# Binder side chains against MazF: a design review

The target is the mRNA interferase MazF from Actinomycetes, in a sequence that may be one domain of the full protein.

Target sequence: MVNPRFGEVWNAPSGSVLPGGMLCLIVSSDDFNRIRRQYVIVEVVADQLSGDAIICDLGPIGVALTGAPFTVGSSWFAEAESPLAVLDKPIARRAADQIRAILGP

Starting nanobody sequence: QVQLQESGGGLVQAGGSLRLSCVASGRISSDNLMVWFRQAPGKERKFVAAIRNGSTMYAESVKGRFTISRDNAKNTVHLQMNSLKPEDTAVYYCHSLDLKTKRDYWGKGTQVTVSS

In silico complex, binder last:
Amino acid sequence: MVNPRFGEVWNAPSGSVLPGGMLCLIVSSDDFNRIRRQYVIVEVVADQLSGDAIICDLGPIGVALTGAPFTVGSSWFAEAESPLAVLDKPIARRAADQIRAILGP
Amino acid sequence: QVQLQESGGGLVQAGGSLRLSCVASGRISSDNLMVWFRQAPGKERKFVAAIRNGSTMYAESVKGRFTISRDNAKNTVHLQMNSLKPEDTAVYYCHSLDLKTKRDYWGKGTQVTVSS
């Protein structure tokens, strides 16, 4: 059983209707993930979609759609073995900060 | 249709260096994400380094010691491994992922053994 962690990027074929799955960046904290067995994620895509989209640049990994976070259960990762990448801490923090900024006070 | 072949593994003493290569036998877009992973016996496969469009990312445990590079003309990705430690002992796998189609390919792996 895998345990996705904050800042990791995963290919989650079990949780996507698209062939080949969906790339996910884990933005929830390790404590939340462990306690709840749930993960707040954002989709990762190859390139920036539009100039108005809320996104975070992940360098070689692509672009995180930080404007559209959502929660998934551990079943999304049932067939995965390892993360595709682990983000540098400043990049992972920037993505999480963007998500915090869309929440009301 | 695409096959990835790793080479350059072997036995080396701690503090030594190795250079791994991964050659693709078919067309791979220069825009593909190329990743090195490693797997020690009894452990899960772990991310080591990634490169795409000249941009790189490294696992914390290898930063400053390993360097990933890509030669598009030769359809090859390299992993230069310096200051090797016994903890680096693993089978190293090359992986190619098309971020748009999610099509991926795995190599068969090359063994790296670091002795003290």

Both the structures and the binding outcomes described here are computed from modeled complexes of target and binder; none has been measured.

## CDR2 beside the P60 loop

The variant I51L exchanges one branched aliphatic residue for another in the binder's CDR2, counting residues sequentially along the chain. The edit is predicted to be tolerated, with no clear change in affinity. I51 sits at the margin of the interface, only just reaching the target's P60, and L51 does the same. The two side chains are alike in size and greasiness, which probably explains the flat result. The parent sequence keeps I51.

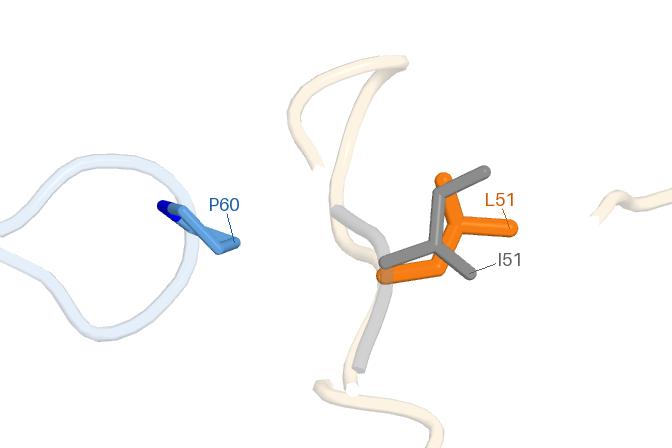
I51L in close-up, with the old side chain in gray, the new one in orange and the target's P60 in blue. Throughout, dashed lines are the polar contacts of just the one model drawn; the description keeps to bonds found in a majority of the models.

The variant M57W places a large aromatic ring further along CDR2. A large predicted loss follows. In the parent sequence, M57 nestles against P60, I61 and L87 of the target, a mostly nonpolar patch. With W57 the model no longer settles on a trustworthy arrangement, so no new contacts can be read. The likely reason is bulk: tryptophan is much larger than methionine and may not fit the space. M57 stays.

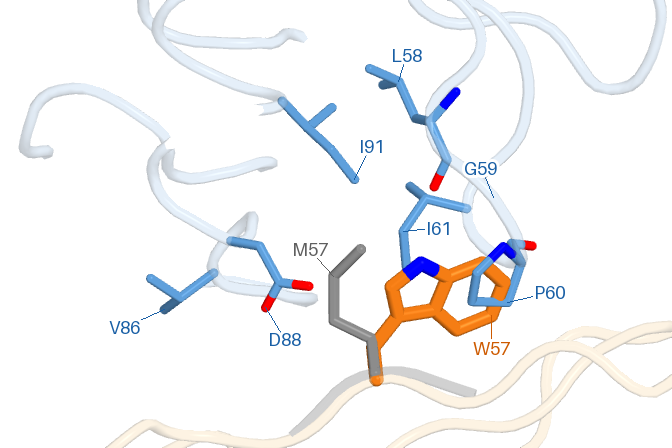
M57W laid onto the earlier design's pose, with the target's L58, G59, P60, I61, V86, D88 and I91 drawn.

The variant S55D puts a negative charge in CDR2 in place of a small hydroxyl. It is predicted to be tolerated, neither better nor worse to any clear degree. S55 rests on the target's P60, and D55 keeps that one contact without adding another. Proline's side chain offers no charge for the aspartate to pair with, which may be why the edit changes so little. The parent sequence still carries S55.

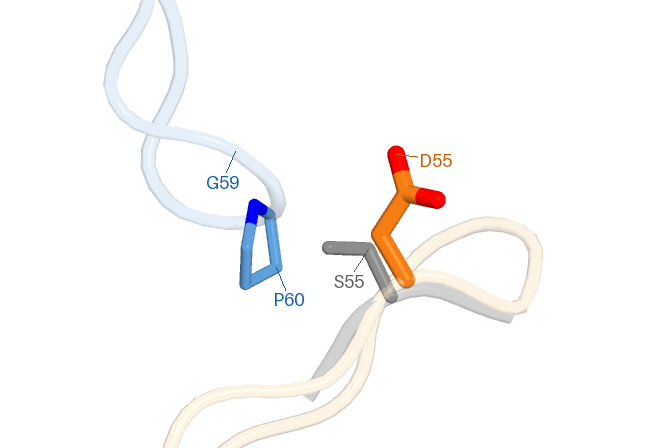
S55D in close-up, with the target's G59 and P60 drawn.

The variant R52Y replaces a charged CDR2 side chain with an aromatic one. The edit is predicted to be badly damaging. R52 of the binder forms a salt bridge with the target's D47 and also lies against P60. Y52 leaves the model without a reliable pose, so its own contacts are unknown. Tyrosine carries no positive charge to pair with D47, and that missing partnership is the probable cause. R52 remains in place.

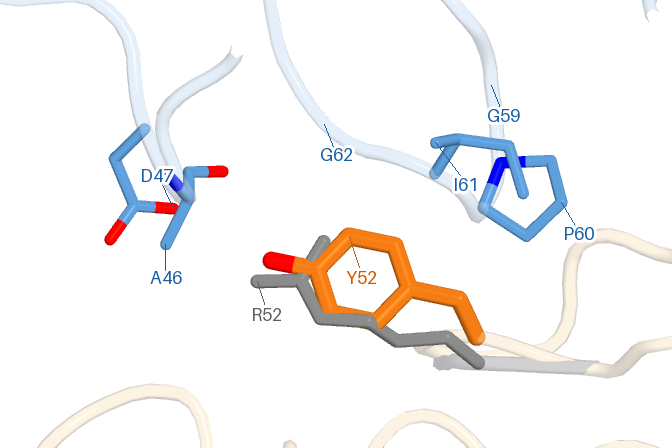
R52Y laid onto the earlier design's pose, with the target's A46, D47, G59, P60, I61 and G62 drawn.

The variant S55K returns to position 55, this time with a long, positively charged side chain. Predicted affinity rises. Where S55 touches only P60 of the target, K55 covers both G59 and P60. The longer side chain probably helps by reaching more of this loop, something the shorter D55 does not do. The edit is carried forward, so the parent sequence now has K55.

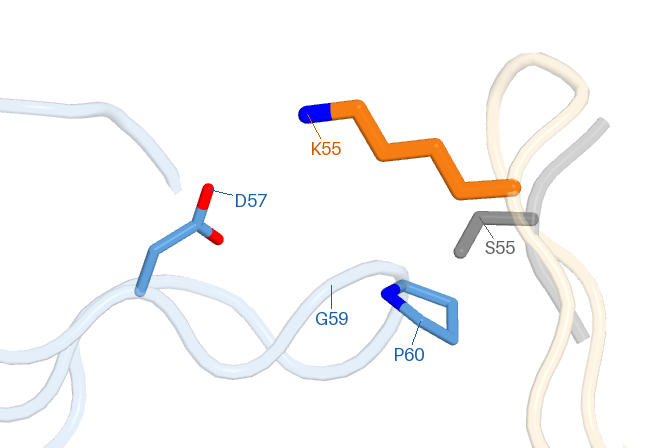
S55K in close-up, with the target's D57, G59 and P60 drawn.

## The end of CDR3 and the edge near D88

The variant K102Y swaps a lysine for a tyrosine near the end of CDR3. It brings a predicted loss. K102 lies along G20, M22 and L23 of the target, and Y102 holds all three while adding G21. The listed contacts therefore do not explain the result; if anything, they point the other way. It is a useful reminder that touching more residues need not mean stronger predicted binding. K102 is retained.

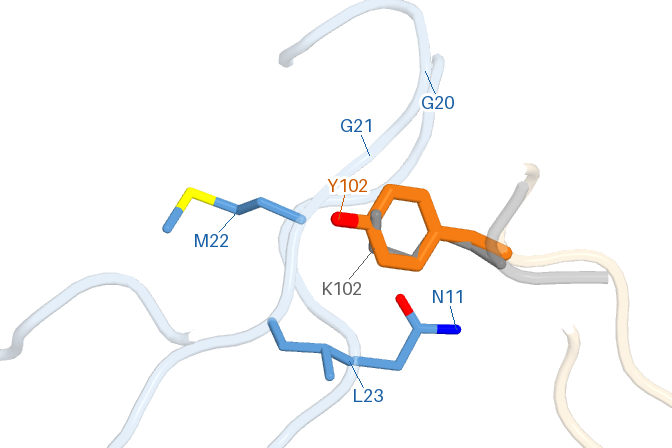
K102Y in close-up, with the target's N11, G20, G21, M22 and L23 drawn.

The variant Y58F removes a single hydroxyl group from a CDR2 tyrosine. The change is predicted to be tolerated, with affinity about level. Y58 comes only marginally close to the target's D88, and F58 is in the same situation. The hydroxyl seems to do little for binding here, as expected for a side chain with so slight a contact. The parent sequence keeps Y58.

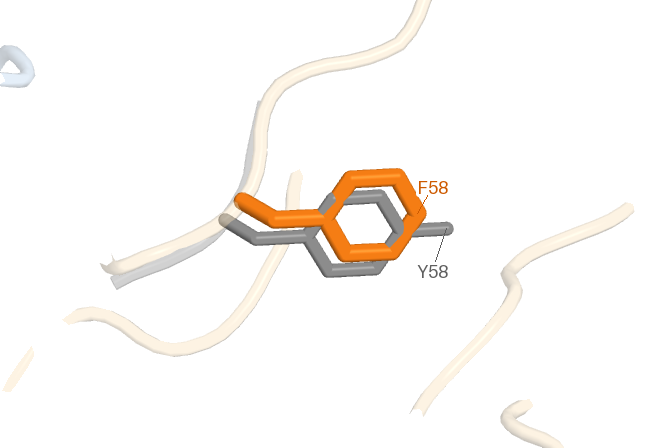
Y58F in close-up, where no target residue is close enough to be drawn.

## CDR3 and CDR1 between A46 and L84

The variant L99I alters the shape, but not the nonpolar character, of a CDR3 side chain. Predicted affinity holds roughly steady. L99 sits against the target's A46; I99 keeps that contact and also meets L23. The extra contact brings no clear benefit, perhaps because the two side chains are so similar in size and polarity. L99 stays in the parent sequence.

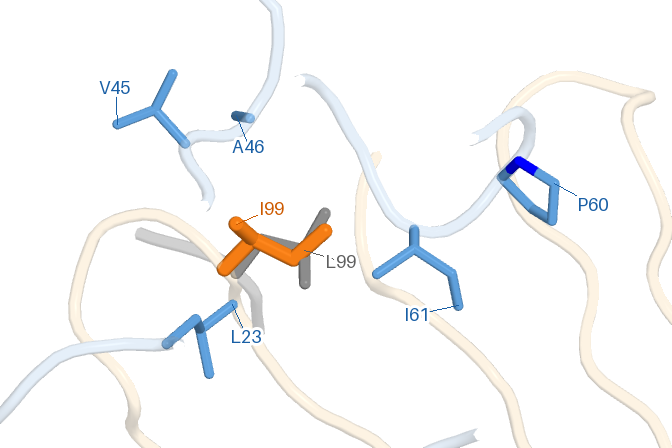
L99I in close-up, with the target's L23, V45, A46, P60 and I61 drawn.

The variant V35E introduces a negative charge in CDR1, where the parent has a small aliphatic residue. The edit is predicted to be advantageous. V35 makes only a glancing approach to L84 of the target, while E35 lies firmly against it. Greater length is a plausible reason for the closer contact, though the contacts do not show why a charged group should suit a leucine neighbor. E35 joins K55 in the parent sequence.

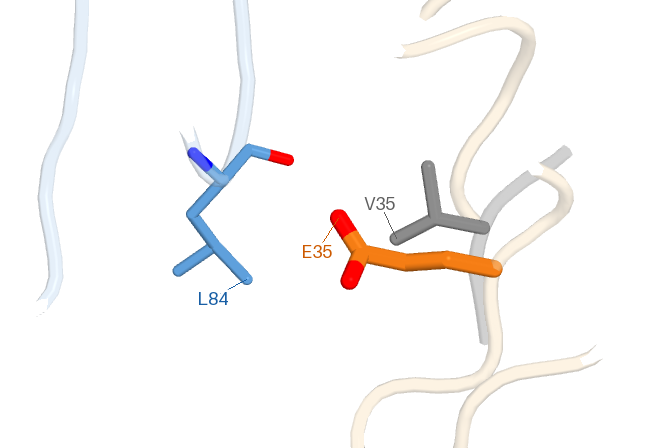
V35E in close-up, with the target's L84 drawn.

The variant L99G strips the side chain from position 99 in CDR3. This produces a large predicted loss. L99's contact with the target's A46 shrinks to a faint one in G99, and the neighboring K100 of the binder also loses its contact with A46. Glycine has no side chain to fill the space, which probably accounts for much of the damage. L99 is kept.

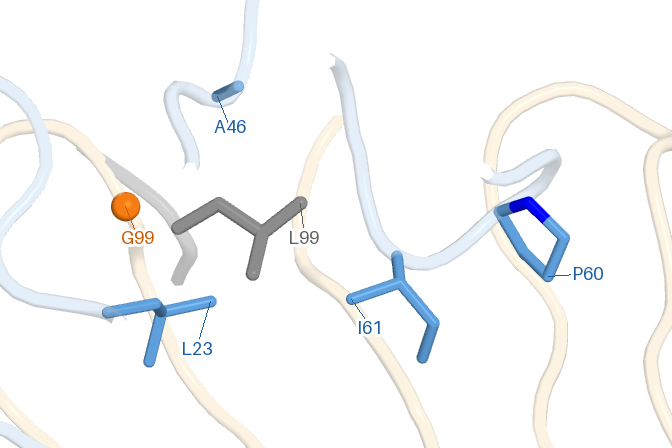
L99G in close-up, with the target's L23, A46, P60 and I61 drawn.

The variant L97F trades an aliphatic CDR3 side chain for an aromatic one. A predicted gain results. L97 touches only L84 of the target in the current parent, whereas F97 spans N11, L23 and L84. Elsewhere, K102 of the binder gives up its contact with G20. The larger nonpolar ring likely covers more of this mainly greasy patch, outweighing that small surrender. The parent sequence now carries K55, E35 and F97.

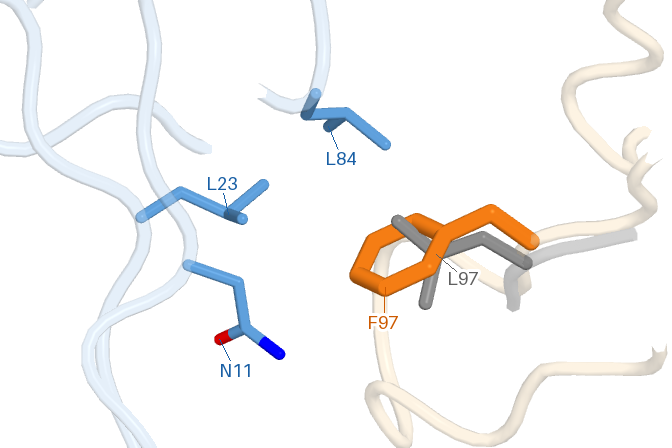
L97F in close-up, with the target's N11, L23 and L84 drawn.

The variant L99I is modeled again, now in the updated parent sequence. Once more it is predicted to be tolerated, with no clear shift. I99 retains A46 of the target and adds I61. Around it, the side chain of the binder's R52 gains a hydrogen bond to the backbone of P60, and K102 gains contact with M22. These additions do not translate into a clear predicted advantage, and the contacts do not say why. L99 remains.

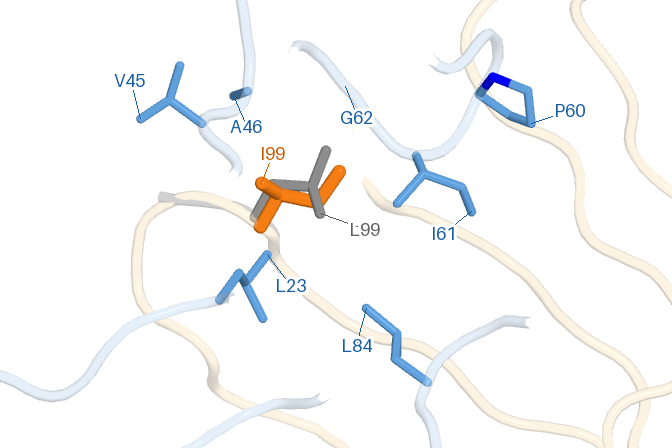
L99I in the updated parent, with the target's L23, V45, A46, P60, I61, G62 and L84 drawn.

## CDR1 beside P60, I61 and L84

The variant E35Q keeps nearly the same side-chain size in CDR1 but removes the negative charge. Predicted affinity falls. E35 rests against the target's L84, while the side chain of Q35 forms a hydrogen bond to that residue's backbone. Since the two side chains are so alike in size, the lost charge is the likeliest cause, yet no listed contact shows what that charge pairs with. E35 stays.

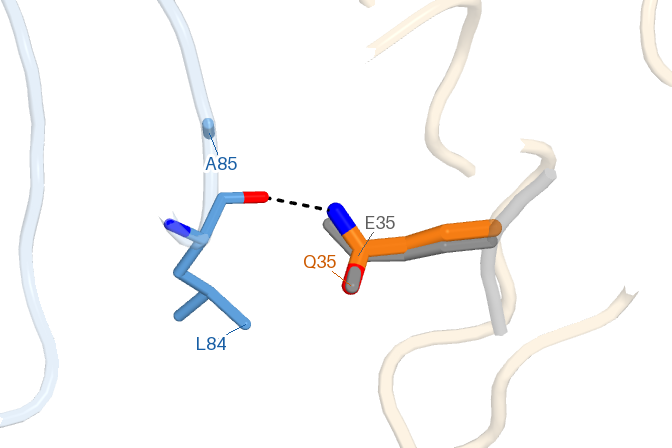
E35Q in close-up, with the target's L84 and A85 drawn.

The variant L33V shortens a nonpolar CDR1 side chain. It gives a predicted loss. L33 fits against P60, I61 and L84 of the target; V33 only grazes the first two and no longer meets the third. The binder's L99 picks up I61, but this does not make up the difference. Valine's smaller size probably leaves it short of the surface that leucine covers. L33 is retained.

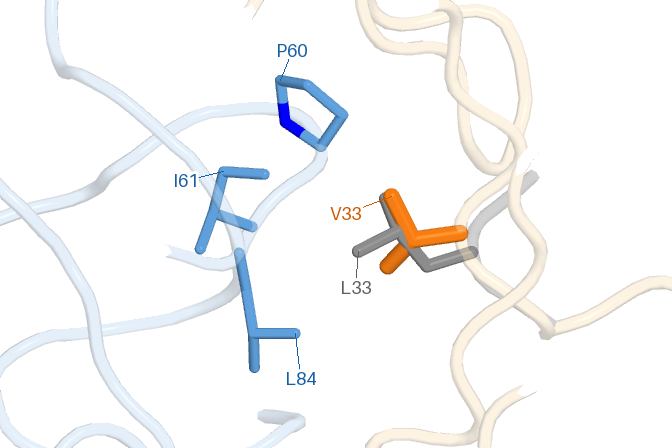
L33V in close-up, with the target's P60, I61 and L84 drawn.

## The nonpolar contacts of CDR3 and CDR2

The variant F97H substitutes a smaller, more polar ring in CDR3. The edit is predicted to be severely damaging. F97 reaches N11, L23 and L84 of the target, but H97 holds only L84. The binder's K102 regains G20, while K100 loses A46. Histidine's polarity and smaller size probably suit the leucines less well than phenylalanine does. F97 is kept.

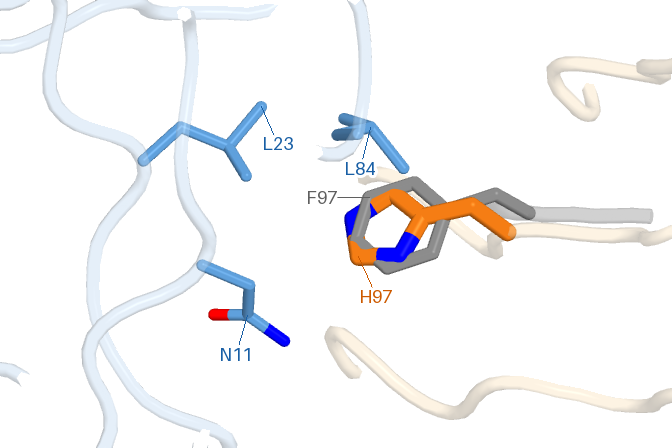
F97H in close-up, with the target's N11, L23 and L84 drawn.

The variant M57R puts a long, positively charged side chain at position 57 in CDR2. A large predicted loss follows. M57 touches P60, I61 and L87 of the target; R57 keeps P60 and L87, gives up I61, and its side chain gains a hydrogen bond to the backbone of V86. Nearby, the binder's E60 comes close to the like-charged D88, and L33 loses L84, although L99 gains L23. A charged group is probably a poor match for this largely nonpolar patch. The parent sequence keeps M57.

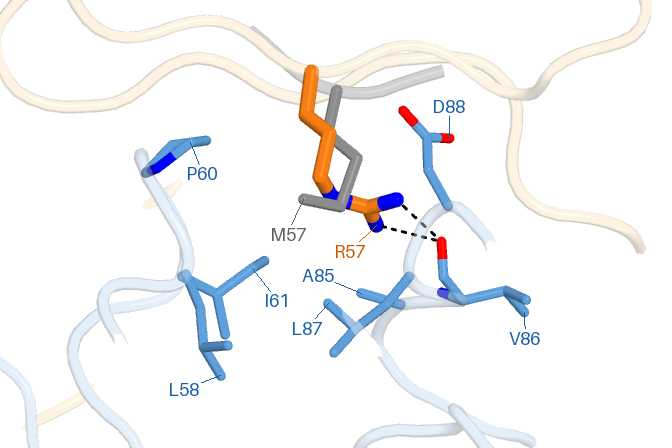
M57R in close-up, with the target's L58, P60, I61, A85, V86, L87 and D88 drawn.

## The resulting design

The best design combines S55K + V35E + L97F, and its predicted affinity is far above that of the starting nanobody.

Final nanobody sequence: QVQLQESGGGLVQAGGSLRLSCVASGRISSDNLMEWFRQAPGKERKFVAAIRNGKTMYAESVKGRFTISRDNAKNTVHLQMNSLKPEDTAVYYCHSFDLKTKRDYWGKGTQVTVSS

In its confidently modeled complex, K55 also forms a salt bridge with the target's D57.

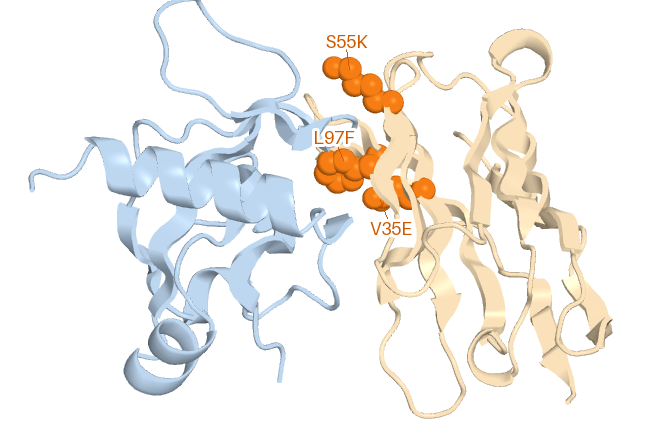
The whole final complex, with the target in pale blue, the binder in pale orange, and the side chains that differ from the start (E35, K55 and F97) as orange spheres.

## What this target wants from a binder

The predictions favor a nonpolar core flanked by well-placed charges. At position 97, a large aromatic side chain does best against the target's L23 and L84: phenylalanine is preferred to leucine, and histidine is strongly disfavored. Position 57 calls for methionine beside P60, I61 and L87; both bulky tryptophan and charged arginine are costly. Position 33 needs leucine's reach rather than valine's. Position 99 accepts leucine or isoleucine near A46, but not glycine.

Among the charged positions, R52 is worth preserving for its pairing with D47, at least over tyrosine. Position 55 favors lysine, which reaches G59 and P60 and can pair with D57, while serine and aspartate rank about level below it. Position 35 favors glutamate over both valine and glutamine, for reasons the contacts leave open. Lysine is also the better choice over tyrosine at 102, again without a clear structural reason.

Conservative edits at 51 and 58, on the margins, are predicted to matter little. The binder's F37, F47, K63 and K100 also contribute contacts, including salt bridges from K63 to D88 and from K100 to D47, but no edit probes them, so keeping them is a cautious default rather than a tested lesson.